# Side-chain replacements in a minibinder for an ABC transporter substrate-binding protein

The target is an ABC transporter substrate-binding protein from Oceanospirillales, possibly a single domain of it. The site consists mostly of loops, where aromatic and aliphatic side chains lie among charged ones.

Target sequence: MAALASRYAGAEPVPVFYQVWDEPLMSVNDAHLIGQVVSICGGVNVFGDLARLVPRIDDESVLAADPEAIIAGGMGEENRHWLTHWEQYSSLTAVARGNLFFVPPSLIQRPTPRLLEGSRILCEKLEVARGRR

Starting 66-residue minibinder: GVNEAVLELIFYVADNPKLSPATKQAIYKKFRQFIAAHPDDDSEESREAFRKFRKKILDFIKKALQ

Predicted starting complex, target first:
């Protein structure tokens, strides 16, 4: 994890919405392990300052935040459904640039040896987002 | 809050390779119902509701894997 943090310390910030559930819509704040991985990769969690660890949010809050990337990390194969939901909002920066990404939740949800692999995948997705600027 | 524990259980189900996609979908319906019916707070009522729900989910999984 330290090597990954060093690699991305100078990276340009990427505003990120990380989606963990669909109905009701849920995210994570910066205290959550997932939020910490987002920060290590040079992401800025658009809901990072919310008081709840796993806050409930709505579409309007995501639209107002206008994230550059949307990452879905829940229900395994079901997240394609989650990401297509956002395509109706063609003016969202993440949608306009095609920065709708999936990260397998099994790799990132717990502090296991697999966390490093999940973190690398998330960091690589943010590199893709940076490249689409 | 209760959503942290709920999310942990969702991840356990999602990552379980022994569960069929159909079984996972049935369980996800139960999660949507539970989350919609219960606030994300620190009350004993919410904690008790989650303990009962967690037991139902784990029993459902156990039966599905027999």
């Amino acid at each position: 994890m330290a090597a990954l943090a060093s690699r991305y310390a100078g990276a340009e910030p990427v505003p990120v919405f990380y989606q963990v559930w669909d109905e009701p819509l849920m995210s994570v704040n910066d205290a959550h392990l997932i939020g910490q991985v987002v920060s290590i990769c040079g992401g800025v969690n658009v809901f990072g300052d919310l008081a709840r660890l796993v806050p409930r949010i709505d579409d309007e809050s995501v639209l107002a935040a206008d994230p550059e990337a949307i990452i879905a990390g829940g229900m395994g194969e079901e997240n394609r459904h989650w990401l297509t939901h956002w395509e109706q909002y063609s003016s969202l920066t993440a949608v306009a640039r095609g920065n709708l990404f999936f990260v397998p939740p099994s790799l990132i949800q717990r502090p296991t040896p697999r966390l490093l692999e999940g973190s690398r995948i998330l960091c690589e997705k943010l590199e893709v987002a940076r490249g689409r600027r | 809050g209760v959503n942290e524990a709920v999310l942990e259980l969702i991840f356990y189900v999602a990552d379980n390779p022994k569960l069929s996609p159909a079984t996972k979908q049935a369980i996800y319906k139960k999660f949507r119902q539970f989350i919609a019916a219960h606030p994300d707070d620190d009350s004993e009522e919410s904690r008790e509701a989650f303990r009962k729900f967690r037991k139902k989910i784990l029993d459902f999984i156990k039966k599905a894997l027999q």

Binder helices 1 and 2 meet the target around its Trp21, and the loop after helix 2 reaches target Arg52 and Arg56. All structures and changes in binding are computed, not measured. Each round modifies the best design so far, called the parent, and is compared with it.

## The two contact helices

Round 1. Under p.Arg32Asn, predicted binding to the target is worse. Arg32, in binder helix 2, packs against target Trp21 and Glu23 and forms a salt bridge with Asp22. Asparagine keeps the Trp21 contact and adds a hydrogen bond there, but loses both acidic partners. This acidic patch probably suits a long, positive side chain.

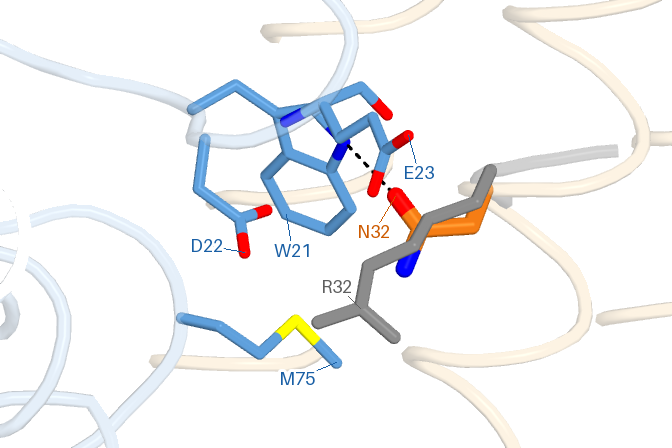
p.Arg32Asn near target Trp21, Asp22 and Glu23, with the old side chain gray, the new one orange and target residues blue. Each close-up shows one of several predicted models, with close polar atoms joined by dashes; only those that persist from model to model count as bonds in the text.

Round 2. p.Asn3Ser, p.Phe11Trp and p.Asp59Ala on the binder: predicted binding is up on the parent. In helix 1, Trp11 retains phenylalanine's contacts with target Ile34, Pro105 and Gln109 and extends to Val20 and His32. Ser3 keeps a hydrogen bond to target Arg56 but loses one to the Val54 backbone, while position 59, in helix 3, makes no stable contact. The larger ring may fill its site better, although no replacement is isolated. All three are carried forward.

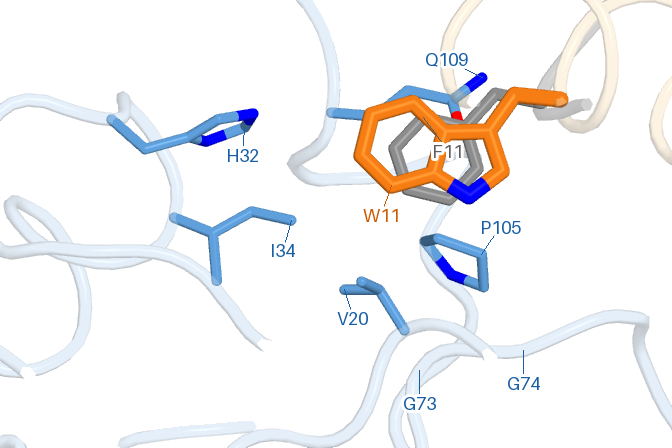
p.Phe11Trp among target Val20, His32, Ile34, Pro105 and Gln109.

Round 3. Note: p.Ile35Val is expected to leave the complex essentially unchanged. This helix 2 residue gives up target Trp21, gains Met26 and packing against Arg56, and keeps its Pro24 contact and backbone hydrogen bond to Arg56. The gains and the loss seem to balance, and the parent stays.

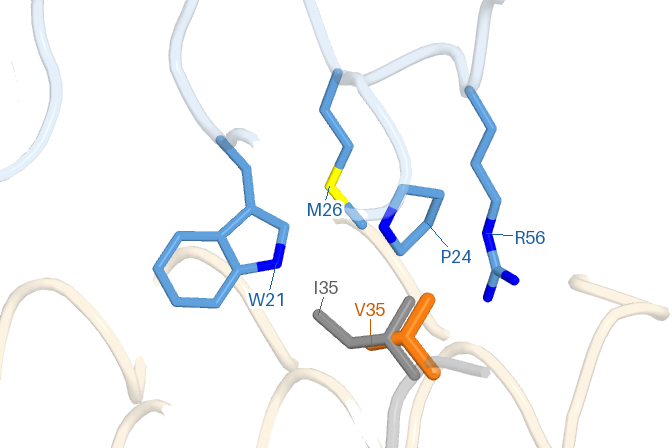
p.Ile35Val beside target Trp21, Pro24, Met26 and Arg56.

## The loop after helix 2

Round 4. Under p.His38Asn, modelled binding is better. Either residue makes a backbone hydrogen bond with target Arg56. Nearby, binder Ile35 and Asp40 now pack against Arg56, while binder Asp41 loses its salt bridges to Arg52 and Arg56. These mixed changes do not clearly explain the gain. Asn38 enters the parent.

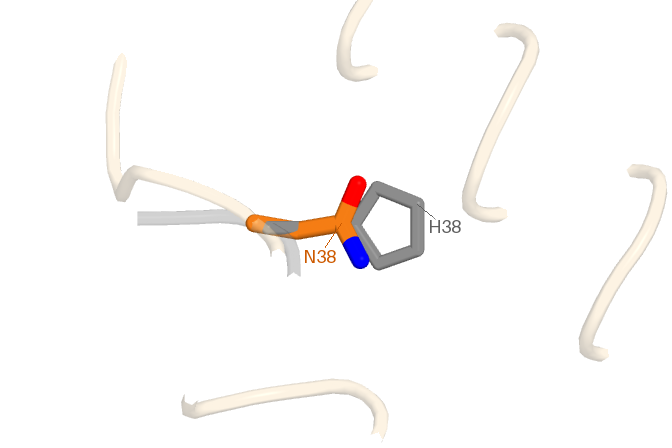
p.His38Asn, with no target residue near enough to be drawn.

Round 5. p.Asp42Ile on the binder: computed binding is sharply down. Asp42 forms a salt bridge with target Arg52, whereas isoleucine finds no lasting partner. Losing the charge pair probably loosens this end of the interface.

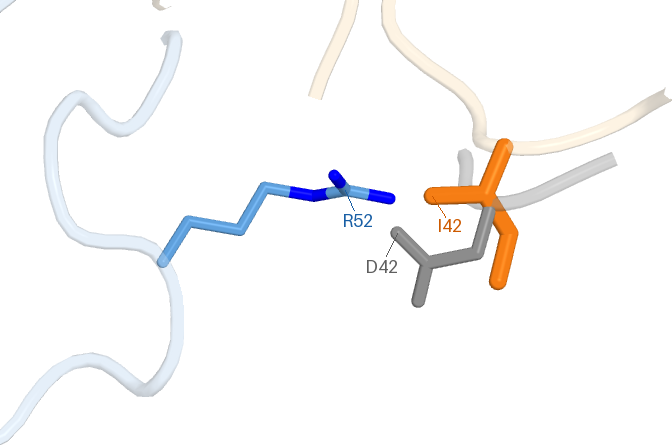
p.Asp42Ile and target Arg52.

Round 6. Note: p.Asp15Gly, p.Asn38Met and p.Asp40Val together are expected to weaken the complex greatly. Gly15, in helix 1, loses the hydrogen bond to target Gln109. In the loop, Met38 only grazes target Arg56 and Val40 no longer rests on it. Polar anchors disappear in separate regions, so the loss cannot be assigned to one replacement.

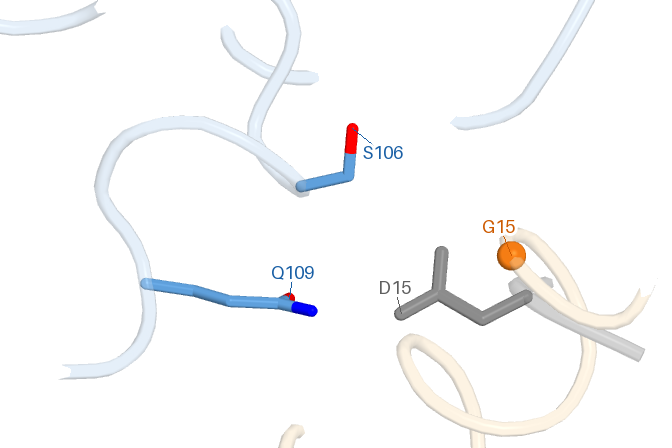
p.Asp15Gly near target Ser106 and Gln109.

## The surface around target Trp21 and Gln109

Round 7. Under p.Trp11Glu, predicted binding is far worse. Glutamate touches target Gln109 and Arg110 but gives up the ring's packing against His32 and Ile34. The binder shifts, and its Tyr28 and Phe31 leave target Trp21. A negative charge near Arg110 apparently cannot substitute for a broad aromatic surface.

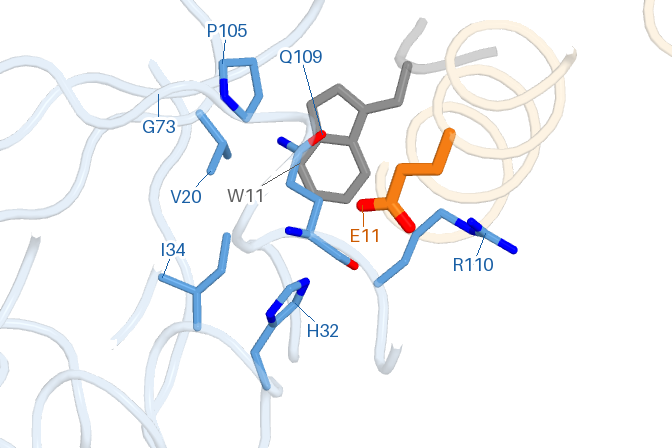
p.Trp11Glu with target His32, Ile34, Gln109 and Arg110.

Round 8. p.Glu8Leu, p.Arg32Glu and p.Pro39Glu on the binder: predicted binding is far below the parent's. No reliable binding arrangement emerges, so new contacts cannot be described. In the parent, Glu8 and Pro39 only brush the target, while Arg32 pairs with target Asp22 and Glu78. Repulsion after the charge reversal is a plausible cause, but it is not tested alone.

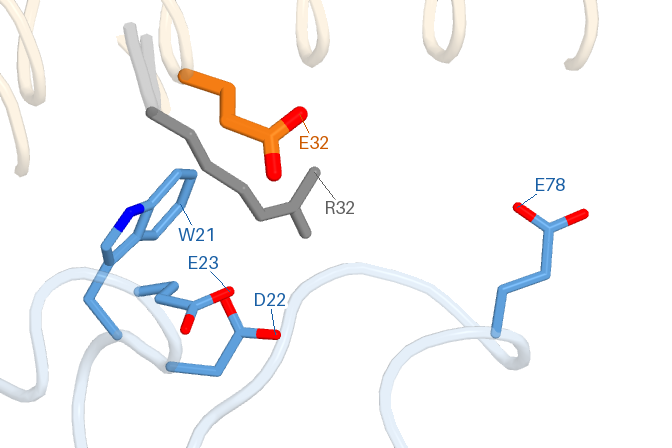
p.Arg32Glu near target Trp21, Asp22, Glu23 and Glu78.

Round 9. Note: p.Leu7Met, p.Ile10Lys and p.Arg32Asn are expected to weaken the complex severely. In helix 1, Met7 keeps target Val20 and Val54 and adds Trp21, while Lys10 brings a charge to isoleucine's place against Trp21 and Met75. Asn32 again forfeits the salt bridges, and binder Trp11 slips off target His32 and Ile34. Asn32 is unfavorable alone, and the other replacements may compound its effect.

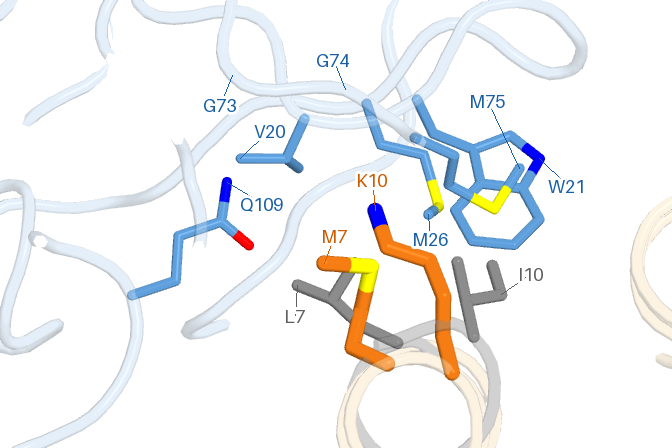
p.Ile10Lys and p.Leu7Met near target Val20, Trp21 and Met75.

## The end of helix 2 and its surroundings

Round 10. Under p.Ile35Pro, modelled binding is worse. Proline keeps target Pro24 and the backbone hydrogen bond to Arg56, but no longer packs against Trp21, Met26 or Arg56. Valine does without Trp21 at no evident cost, so the wider loss of packing, or proline's strain on the helix, is the likelier cause.

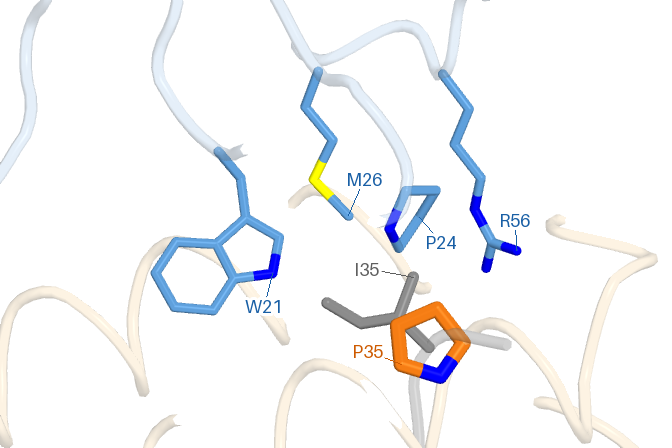
p.Ile35Pro beside target Trp21, Pro24, Met26 and Arg56.

Round 11. p.Ile35Leu on the binder: computed binding is up. Leucine keeps target Trp21, Pro24 and Arg56, including the backbone hydrogen bond, and loses Met26. No added contact explains the gain, though leucine's different branching and greater preference for helices may help. Leu35 is carried forward.

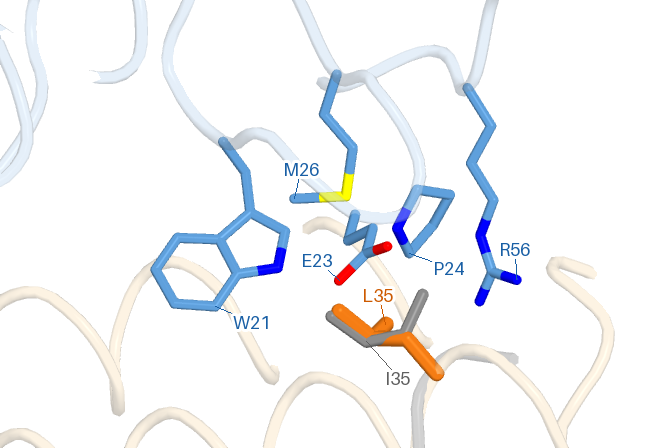
p.Ile35Leu among target Trp21, Pro24, Met26 and Arg56.

Round 12. Note: p.Gly1Pro, p.Phe31Ser and p.Pro39Ala are expected to weaken the complex substantially. Positions 1 and 39 have at most marginal contact before and after. Ser31, in helix 2, still touches target Trp21 but offers much less nonpolar surface than phenylalanine, which may contribute. Binder Ser3 also loses its hydrogen bond to target Arg56.

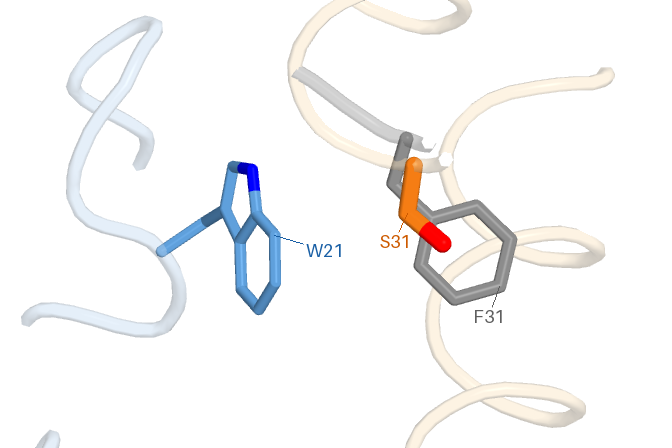
p.Phe31Ser against target Trp21.

## The charged margins

Round 13. Under p.Asp41Leu, predicted binding is much worse. This loop residue goes from grazing target Arg52 to grazing Arg56, which explains little. However, binder Asp40 loses its backbone hydrogen bond to Arg52, and binder Ser3 its bond to Arg56. Asp41 may support the loop's shape or its charge match with these arginines.

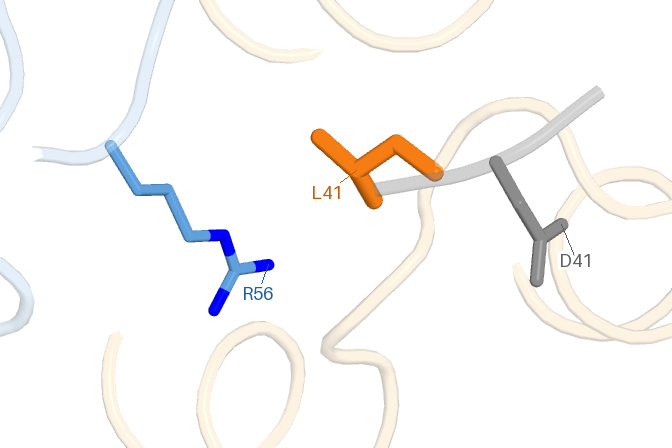
p.Asp41Leu near target Arg56, with the old binder superposed on the new pose.

Round 14. p.Glu8Lys, p.Ile10Val and p.Gln25Thr on the binder: modelled binding is steeply down. Glu8, in helix 1, forms a salt bridge with target Arg110 in this parent, and lysine replaces that pairing with like charges. Val10 keeps target Trp21 and adds Met75, while position 25 has no stable contact either way. The charge reversal is a reasonable suspect, though not isolated.

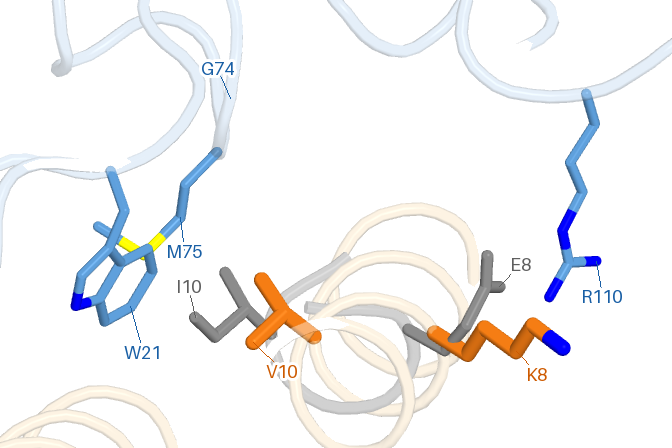
p.Ile10Val and p.Glu8Lys with target Trp21, Met75 and Arg110.

Round 15. Note: p.Glu4Met, p.Asp15Glu and p.Arg32Tyr are expected to weaken the complex greatly. Met4 keeps target Leu53 but loses Val54, and Glu15 keeps the salt bridge to Arg110 but loses the hydrogen bond to Gln109. Tyr32 leaves target Asp22 and Glu23 and lies against Trp21, Met26 and Val54. The binder sits differently overall, so individual effects are hard to separate.

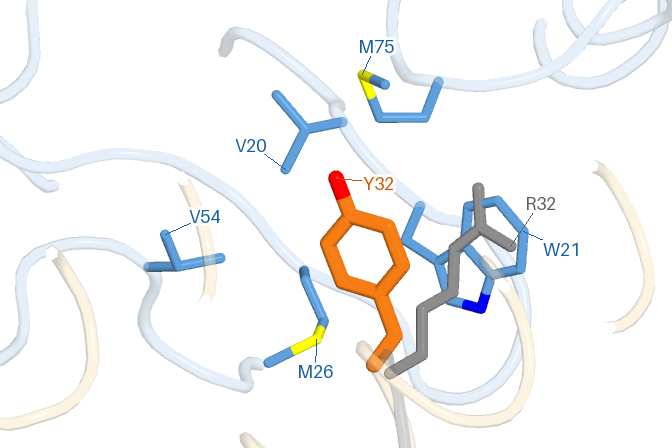
p.Arg32Tyr near target Trp21, Met26 and Val54, with the old binder superposed on the new pose.

Round 16. Under p.Asp40Ile, computed binding is far worse. The backbone hydrogen bond to target Arg52 persists, but packing against Arg56 disappears, and binder Ser3 loses target Val54 and Arg56. As at positions 41 and 42, an acid seems to suit this basic surface better than a hydrocarbon.

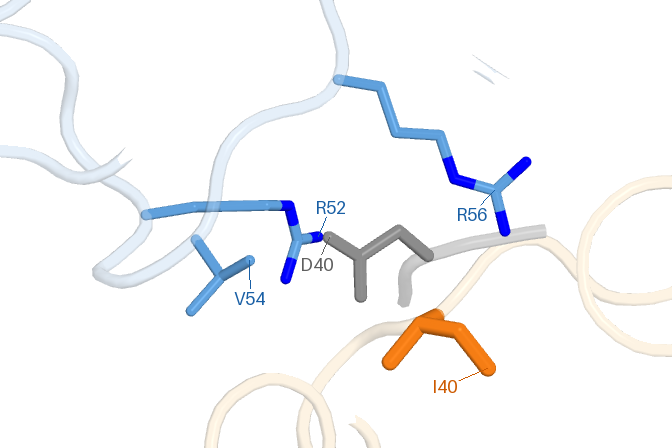
p.Asp40Ile near target Arg52, Val54 and Arg56.

## Nonpolar positions across the helices

Round 17. p.Ala14Asn, p.Leu35Phe and p.Pro39Glu on the binder: predicted binding is sharply down. Asn14 still touches target Met75, Phe35 keeps leucine's partners and adds Met26, and Glu39 remains marginal to Arg56. The contacts do not account for this loss.

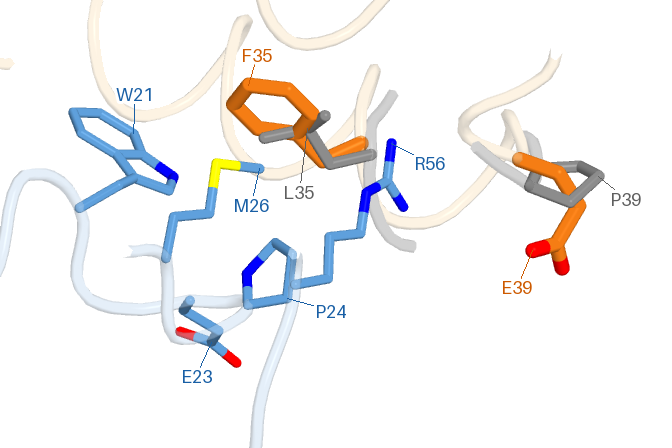
p.Leu35Phe and p.Pro39Glu near target Trp21, Pro24, Met26 and Arg56.

Round 18. Note: p.Leu7Gln is expected to weaken the complex severely. Leucine packs against target Val20 and Val54, whereas glutamine leaves both, touching Met75 and hydrogen-bonding to His32. Binder Trp11 also loses target His32 and Ile34. The new polar bond apparently cannot repay the lost hydrophobic packing.

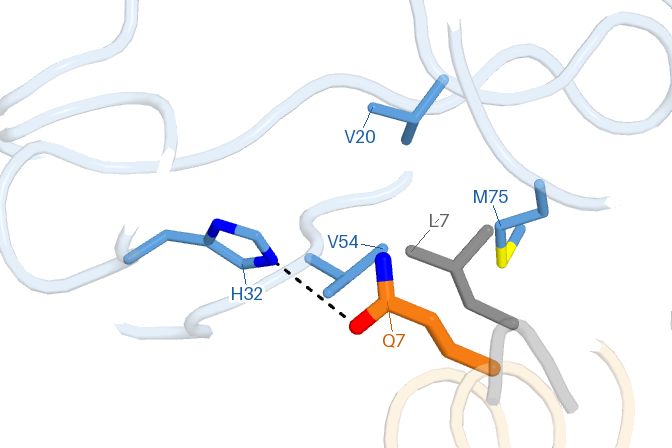
p.Leu7Gln among target Val20, His32, Val54 and Met75.

Round 19. Under p.Phe60Gln, predicted binding is essentially unaffected. Neither residue at this helix 3 position makes a stable target contact, which fits the neutral outcome. The parent is retained.

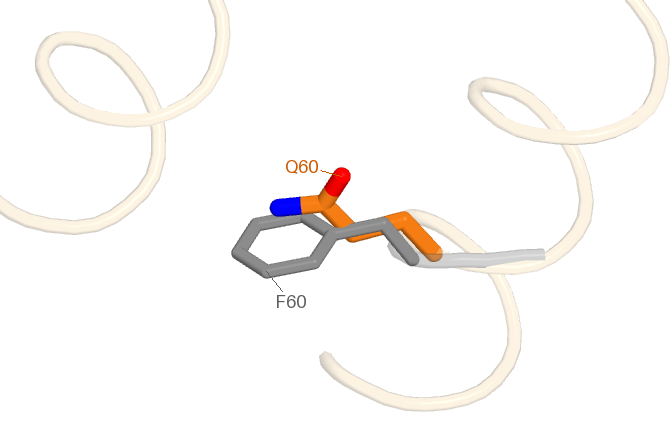
p.Phe60Gln, with no target residue within drawing range.

## The complete interface

The best design is that of round 11, carrying p.Asn3Ser, p.Phe11Trp, p.Ile35Leu, p.His38Asn and p.Asp59Ala. Its interface is modelled with confidence, and its predicted binding is far better than the starting design's.

Final sequence: GVSEAVLELIWYVADNPKLSPATKQAIYKKFRQFLAANPDDDSEESREAFRKFRKKILAFIKKALQ

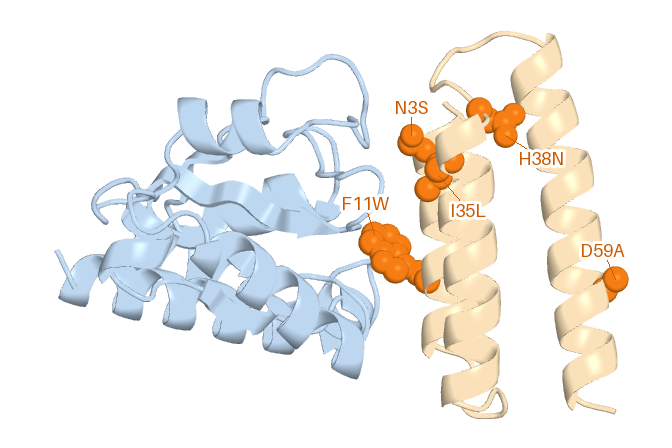
The final complex, with the target pale blue, the binder pale orange and side chains that differ from the start as orange spheres.

The predictions favor a nonpolar center. Binder Leu7 covers target Val20 and Val54, and a large aromatic residue at position 11 covers His32, Ile34 and Gln109. Binder Ile10, Tyr28, Phe31 and Leu35 surround target Trp21, with leucine the best residue tried at 35.

Around this center, they favor complementary charge: binder Arg32 for target Asp22, and aspartates at 40 to 42, following Asn38, for target Arg52 and Arg56. Acids at binder positions 8 and 15 pair with target Arg110, although they are changed only in combinations. The predictions argue against glutamine at 7, glutamate at 11, proline at 35, removing the positive charge at 32 and placing hydrophobic residues in the acidic loop.